Sequence variants of a minibinder against a helix-turn-helix DNA binding domain protein

The target was a helix-turn-helix DNA binding domain protein, modelled with this sequence: MASKNVVAQNANALITLYIQCFTEKYSRKPNINRYRVKWGFQDMVEDLGYQRCREVVEYYFKTGRQGHQIEFLLMNYEKISEVYEEKQEDERKRAELRKQTEERVKELESKSDG

The starting binder was a 90-residue minibinder: SNPADRPLEAEIMGRLDALENRMEDVEDEPDITEKERMFAAAFAEAQVLRRMFEDGGLKNADVRADVRDMHDFMMEFRVPMRAERRAHDQ

A model of the two together, with the target as the first chain:
């Protein structure tokens, strides 16, 4: 009861997020059936957890998918999540390398001053 | 906005919420014979709600869309349910 209600509330929030992202990109409302997509988002929430679902929806609209159809998202969210995670890991690795490089440069500059 | 329409609109919206919950139960039912019985009852309710909207002369676009969406969802639901029945009967 309580967990089913929470999943339903989270699915409604994801529908709102999808509509917001779609409207921002295409300047029109998406043509979706809210009862069908809610079921798909409930499955998504159960599989990934709510926070990850929000990240995946937002990431989806950054991909080059033409039209950003709801059906493609709901059929492929696991793959989309995997690609998203790979990009996040790559950014963490690049950020660490930049930080290490900056620290070594500061050390070299400090030694040459002294 | 039409205040005279609000009580009927609220009733339709509340029954749509209940019907959505019923459809989750229908989807979860493992026995195809019981699933079909539950679906038929839910579909009859959806038809009642559509007639209430039409007979009430309601103009609320959000309520019209929700009634239409529920009907269309149920028509789509019939397809895999009938396939499930065919597989069961083999």

All structures and binding effects described here were computed, and none was measured.

Round 1 made the swap E76R in helix 3 of the starting binder, where the glutamate formed a salt bridge with target R36. Computed binding fell sharply, and the variant could not be placed on the target with confidence. The likely cause was that an attractive charge pair had become a repulsive one. The starting design remained the template, meaning the best design so far and the basis for the next variant.

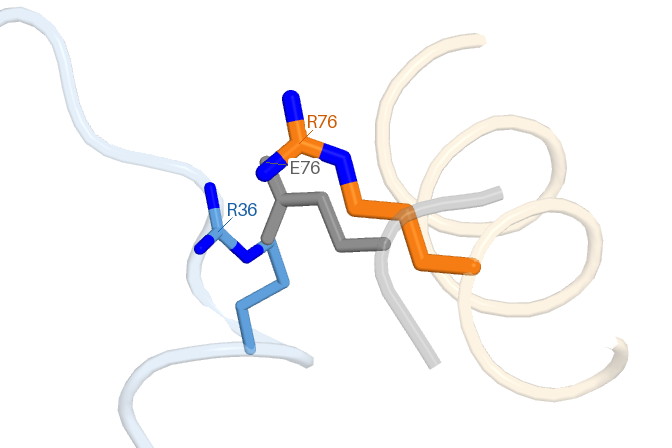
Binder swap E76R beside target R36, with the old side chain in gray, the new one in orange and target residues in blue. The close-ups each come from a single predicted structure, whose polar contacts are dashed; the discussion ignores those that don't recur across predictions.

Round 2 tested E24D+A65K. Binder E24, in helix 1, hydrogen-bonded to target Q42, while A65, in helix 3, had no consistent partner. The pair was predicted to be advantageous and was carried forward. D24 formed a salt bridge with target K38, and K65 reached the backbone of target I32 with a hydrogen bond. Either contact could have contributed, as the swaps were not tested separately.

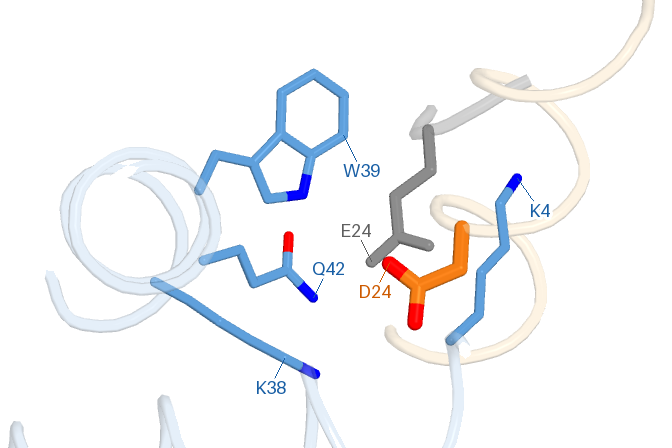
Binder swap E24D with target K4, K38, W39 and Q42.

In round 3, E20L replaced a helix 1 glutamate that paired with target R34 and K38 and lay against Y35 and K38. The swap was predicted to be tolerated, without benefit, and the template was kept. Leucine rested against target Y35, K38 and W39. Binder L16, D17 and M23 gained contacts with target Y35, K38 and W39, respectively, while salt bridges from binder D24 to target K38 and from binder D28 to target K4 disappeared. Added nonpolar contact may have roughly offset the lost charge pairs.

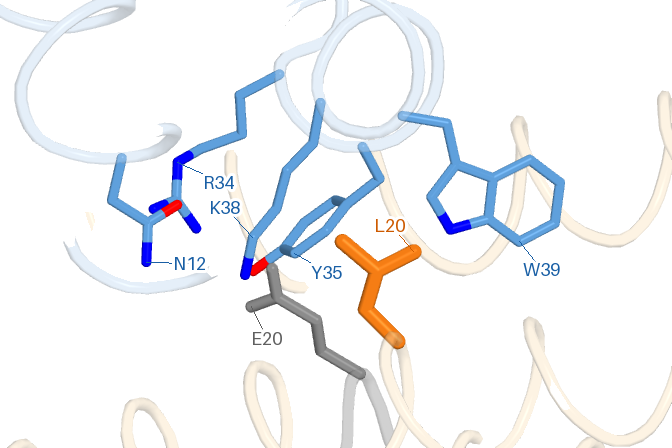
Binder swap E20L with target N12, R34, Y35, K38 and W39.

Round 4 altered two helix 3 acids with D62Q+E76K. In the template, D62 formed a salt bridge with target K29, as E76 did with target R36. The calculation strongly disfavored the variant and gave no reliable bound arrangement. A positive charge facing R36 was the probable problem, as in round 1, although D62Q may have added to it.

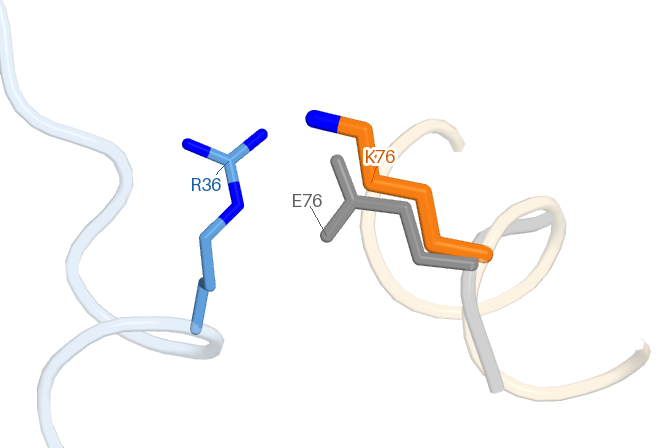
Binder swap E76K beside target R36.

Round 5 tried F73A+E76R, changing the partner of target R36 along with a helix 3 phenylalanine that nestled against target Y35, R36 and W39. This variant was expected to be a much weaker binder, and its position on the target was uncertain. Because E76R alone had produced a similar result, the cost of removing the ring could not be judged here.

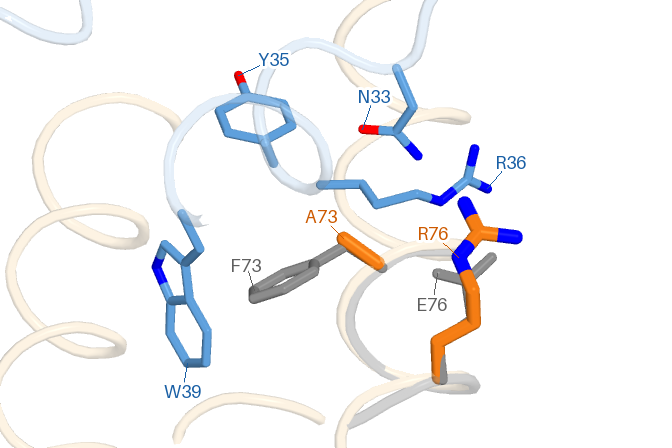
Binder swaps F73A+E76R with target N33, Y35, R36 and W39.

The swaps in round 6 were K65R+M70Q, both in helix 3. Binder K65 hydrogen-bonded to the backbone of target I32, and M70 leaned on target Y35. Together they were predicted to be highly damaging, leaving no dependable model of the complex. Since arginine preserved the charge at 65, placing a polar amide against the tyrosine seemed the likelier cause, but neither swap was isolated.

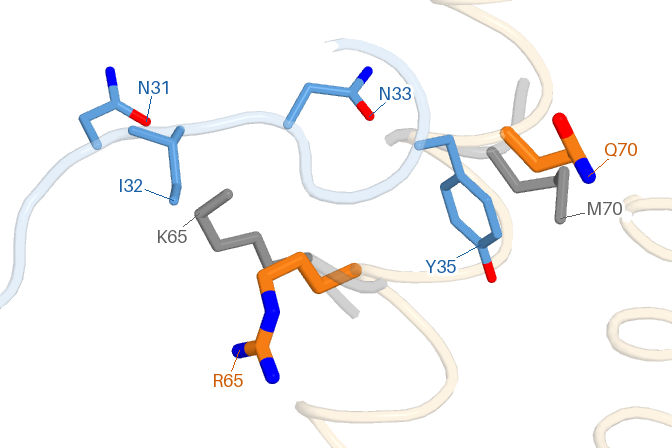
Binder swaps K65R+M70Q with target N31, I32, N33 and Y35.

Round 7 reversed a charge in helix 1 with E27R, at a glutamate that lay against target W39. Computed binding went up by a large margin, and this variant became the template. R27 kept the tryptophan contact and added a salt bridge to target D43. Elsewhere, binder E20 gained a hydrogen bond to target N12 and binder M23 met target W39, while binder D62 lost its pairing with target K29. Arginine probably suited the site because it could lie along the indole ring while presenting a positive charge to a nearby acid.

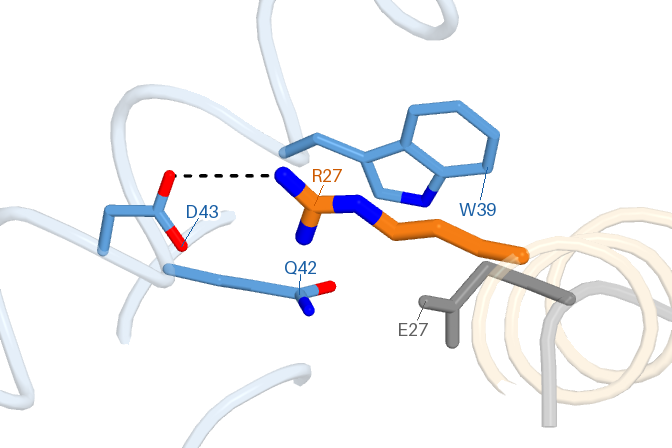
Binder swap E27R with target W39, Q42 and D43.

Round 8 introduced D24W where the aspartate held a salt bridge to target K38 and a hydrogen bond to target W39. The swap was expected to hurt and was not retained. The new tryptophan settled against target K4 and Q42, and the bond from binder E20 to target N12 was lost. Extra bulk apparently did not compensate for the polar contacts of the small acid.

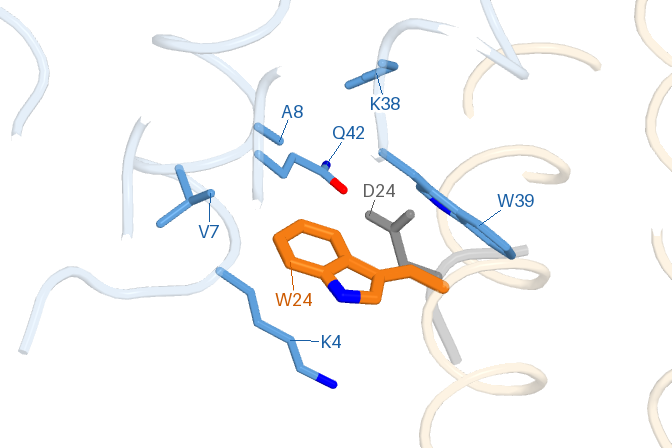
Binder swap D24W with target K4, V7, A8, K38, W39 and Q42.

In round 9, D24H+D69I changed the same aspartate and another in helix 3. Binder D69 sat against target N33 and Y35 and shared a backbone hydrogen bond with N33. The combination was heavily disfavored by the calculation, and no trustworthy binding geometry emerged. Losing the charge opposite target K38, fitting a branched nonpolar group beside target N33, or both might have been responsible.

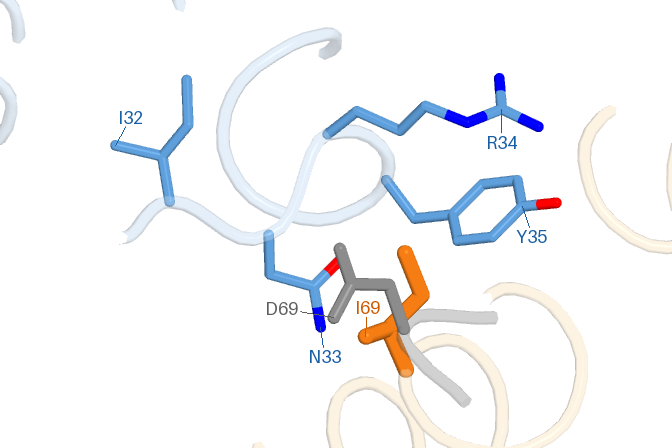
Binder swap D69I with target I32, N33, R34 and Y35.

Round 10 used E76D to shorten the acid paired with target R36. Computed binding stayed about level, so the template retained glutamate. Aspartate formed the same salt bridge. Taken with the arginine and lysine variants, this suggested that charge mattered more than side-chain length at position 76.

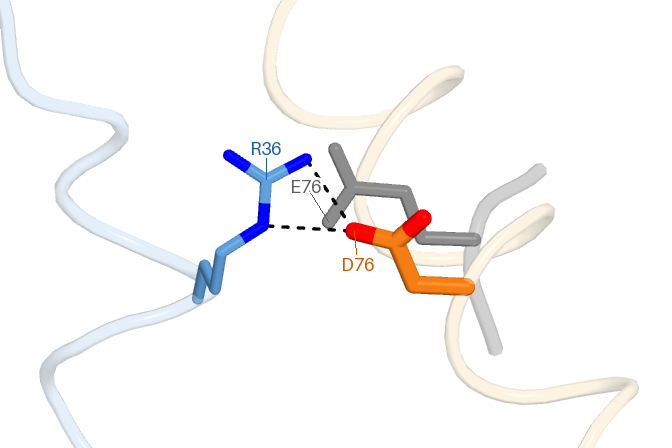
Binder swap E76D beside target R36.

Round 11 applied R27Q to the arginine that contacted target W39 and paired with target D43. A weaker binder was expected, and arginine stayed. Glutamine still lay on W39, but the salt bridge was gone, as were the contacts of binder E20 with target N12 and binder M23 with target W39. With both glutamate and glutamine ranking below arginine, a long cationic side chain appeared to fit best among those tried.

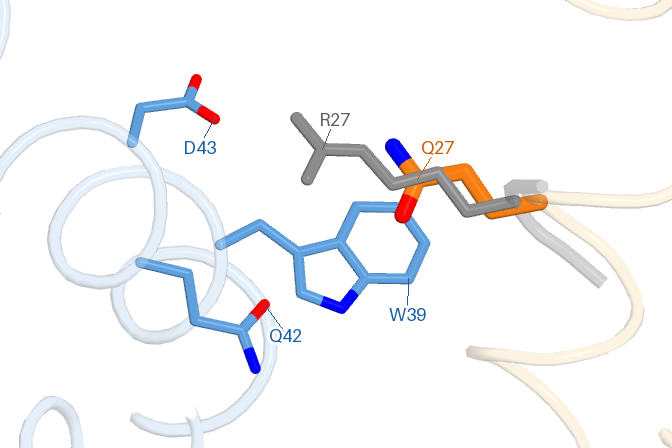
Binder swap R27Q with target W39, Q42 and D43.

In round 12, F73D put an acid in place of the ring lodged against target Y35, R36 and W39. The change was predicted to be severely damaging, and the binder could no longer be positioned reliably. Despite the nearby arginine, this largely aromatic patch seemed to need a sizeable nonpolar partner.

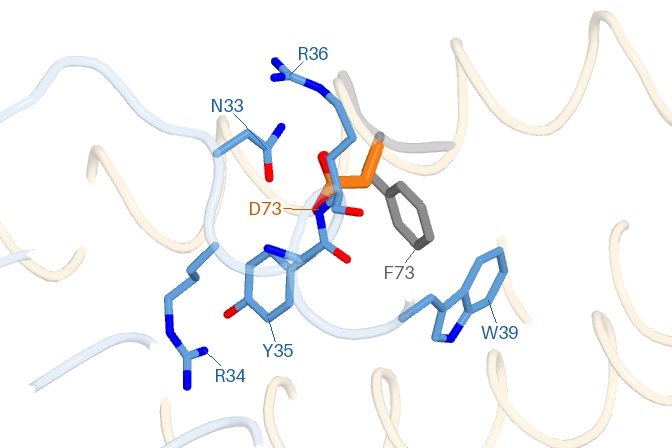
Binder swap F73D with target N33, R34, Y35, R36 and W39.

Round 13 examined E20S+L49I. Binder E20 hydrogen-bonded to target N12, lay against target Y35 and K38, and formed a salt bridge with that lysine; L49, in helix 2, made no lasting contact with the target. The calculation favored this variant, which became the template. S20 stayed against Y35 and hydrogen-bonded to K38, while I49 remained without a partner. Binder N21 and D24 gained hydrogen bonds to target K38 and Q42, respectively, and binder D62 paired again with target K29. However, binder M23 left target W39, and binder R27 lost its bridge to target D43. The smaller serine may have let neighboring polar groups settle better, but an indirect effect of L49I could not be excluded.

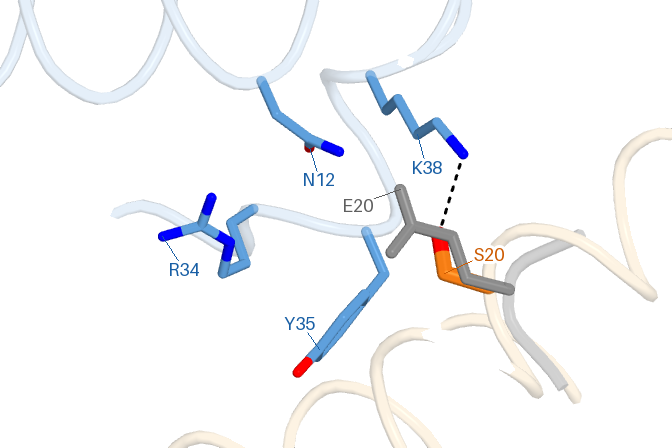
Binder swap E20S with target N12, R34, Y35 and K38.

Round 14 made D24P at an aspartate that now paired with target K38 and hydrogen-bonded to target W39 and Q42. Computed binding went down. Proline offered only packing against W39, and binder D28 lost its bridge to target K4, although binder D17 picked up target N12 and K38. Besides removing polar contacts, proline may have strained helix 1, since it lacks a backbone amide hydrogen.

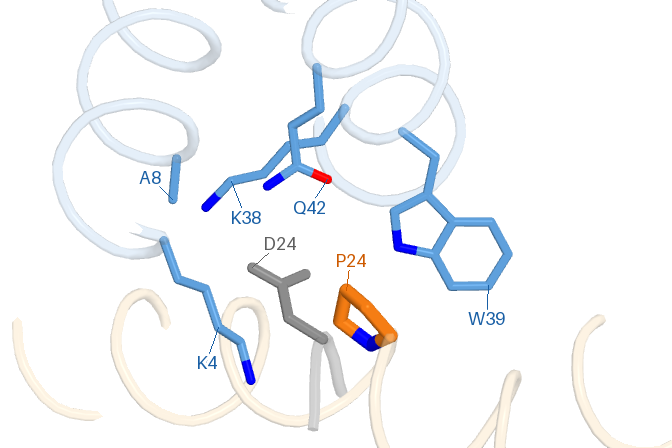
Binder swap D24P with target K4, A8, K38, W39 and Q42.

Round 15 tested N21W+F73M. Binder N21, in helix 1, hydrogen-bonded to target K38, and F73 covered target Y35, R36 and W39. The pair was expected to hurt and was set aside. W21 lay against target N5, A8 and Q9, while M73 kept the partners of the phenylalanine. Binder M23 and R27 regained target W39 and D43, respectively, and binder D24 lost target Q42. These contacts did not clearly explain the decline or assign it to either swap.

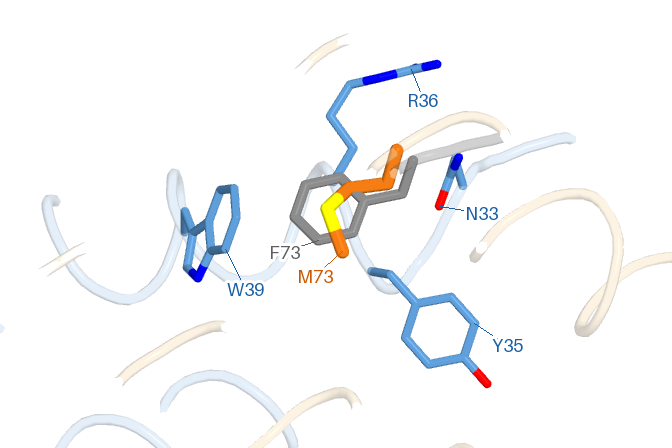
Binder swap F73M with target N33, Y35, R36 and W39.

In round 16, D24A+R27Q replaced both the aspartate engaging target K38, W39 and Q42 and the arginine resting on W39. The result was expected to be a far weaker binder. A24 only grazed W39, whereas Q27 remained against it. Binder D66 lost contact with target Y35, and binder D17 gained a hydrogen bond to target N12. R27Q had already been disfavored alone, and stripping the polar contacts from position 24 plausibly added to the cost.

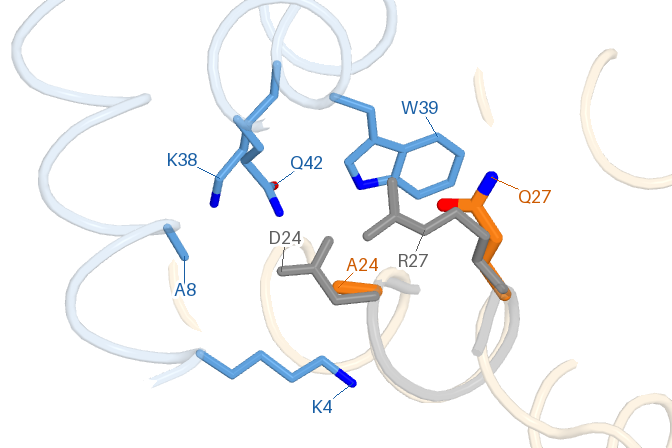
Binder swaps D24A+R27Q with target K4, A8, K38, W39 and Q42.

Round 17 trimmed a helix 1 leucine with L16A; the original side chain lightly brushed target Y35. The calculation showed no clear preference, and the template was unchanged. Alanine made only glancing contact with target R34 and Y35. Binder D17 and D66 formed salt bridges with R34, and D66 also hydrogen-bonded to Y35. Position 16 appeared peripheral, and the added polar contacts brought no net predicted gain.

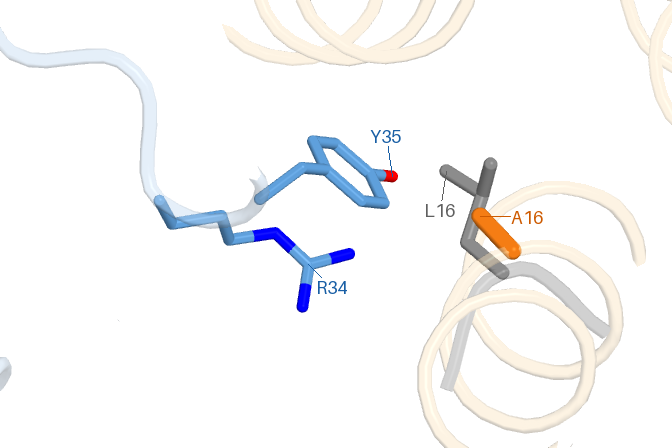
Binder swap L16A with target R34 and Y35.

Round 18 brought in D17G+D66E. Binder D17, in helix 1, just reached target N12, and D66, in helix 3, rested on target Y35. The swaps were predicted to be tolerated but offered no advantage and were not adopted. G17 had no persistent partner, while E66 hydrogen-bonded to Y35. Position 17 probably contributed little, and either acid seemed acceptable at 66.

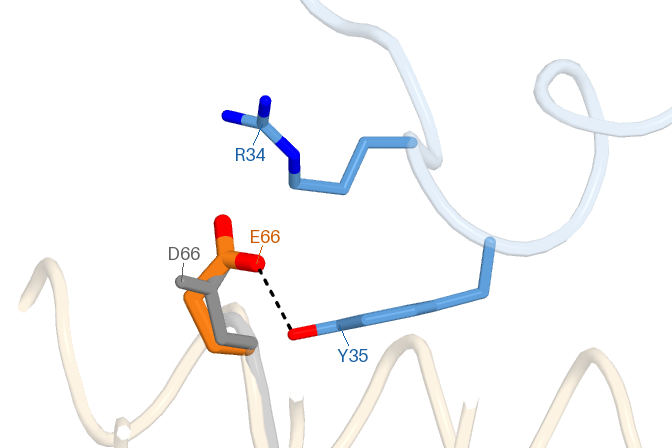
Binder swap D66E with target R34 and Y35.

Round 19 tried D24N+F73G, changing the aspartate bonded to target K38, W39 and Q42 and the phenylalanine set against target Y35, R36 and W39. Computed binding dropped steeply. N24 preserved the hydrogen bonds to W39 and Q42 but not the salt bridge, and G73 merely skimmed target N33. Binder D17 gained contacts with target N12 and K38. Loss of the ring was a likely cause, consistent with round 12, though the missing charge at 24 and glycine's poor helix propensity may also have mattered.

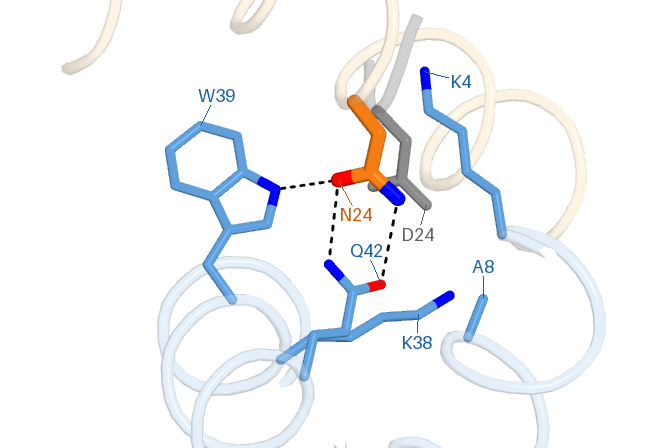
Binder swap D24N with target K4, A8, K38, W39 and Q42.

The best design overall was the template from round 13, carrying E20S+E24D+E27R+L49I+A65K relative to the start. It was expected to be a much stronger binder than the starting design, and its interface was modelled with confidence. Its sequence was: SNPADRPLEAEIMGRLDALSNRMDDVRDEPDITEKERMFAAAFAEAQVIRRMFEDGGLKNADVRKDVRDMHDFMMEFRVPMRAERRAHDQ

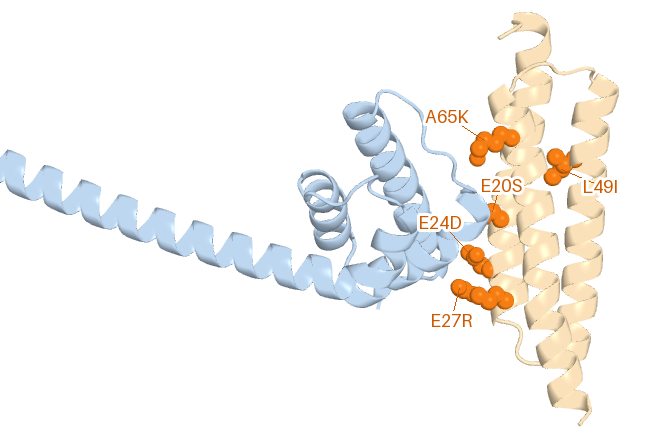
The whole final complex, with the target in pale blue, the binder in pale orange and side chains that differ from the start as orange spheres.

Overall, the predictions favored a binder whose helices 1 and 3 covered target Y35 and W39 and met the surrounding basic residues with acids. On helix 3, they favored a large nonpolar side chain at 73, with phenylalanine ranking best, and either glutamate or aspartate at 76, opposite target R36. Binder M70 and F77 extended the packing onto target Y35 and W39, while binder K65 and D69 engaged the target loop at I32 and N33, although none of these was varied alone. On helix 1, the preferred residues were aspartate at 24, facing target K38, W39 and Q42, and arginine at 27, lying on W39 near target D43. Position 20 accepted several side chains, with serine in the best design, and positions 16, 17 and 66 tolerated the changes tried. The calculations argued against a positive charge at 76, a small or acidic residue at 73, tryptophan or proline at 24, and glutamate or glutamine at 27.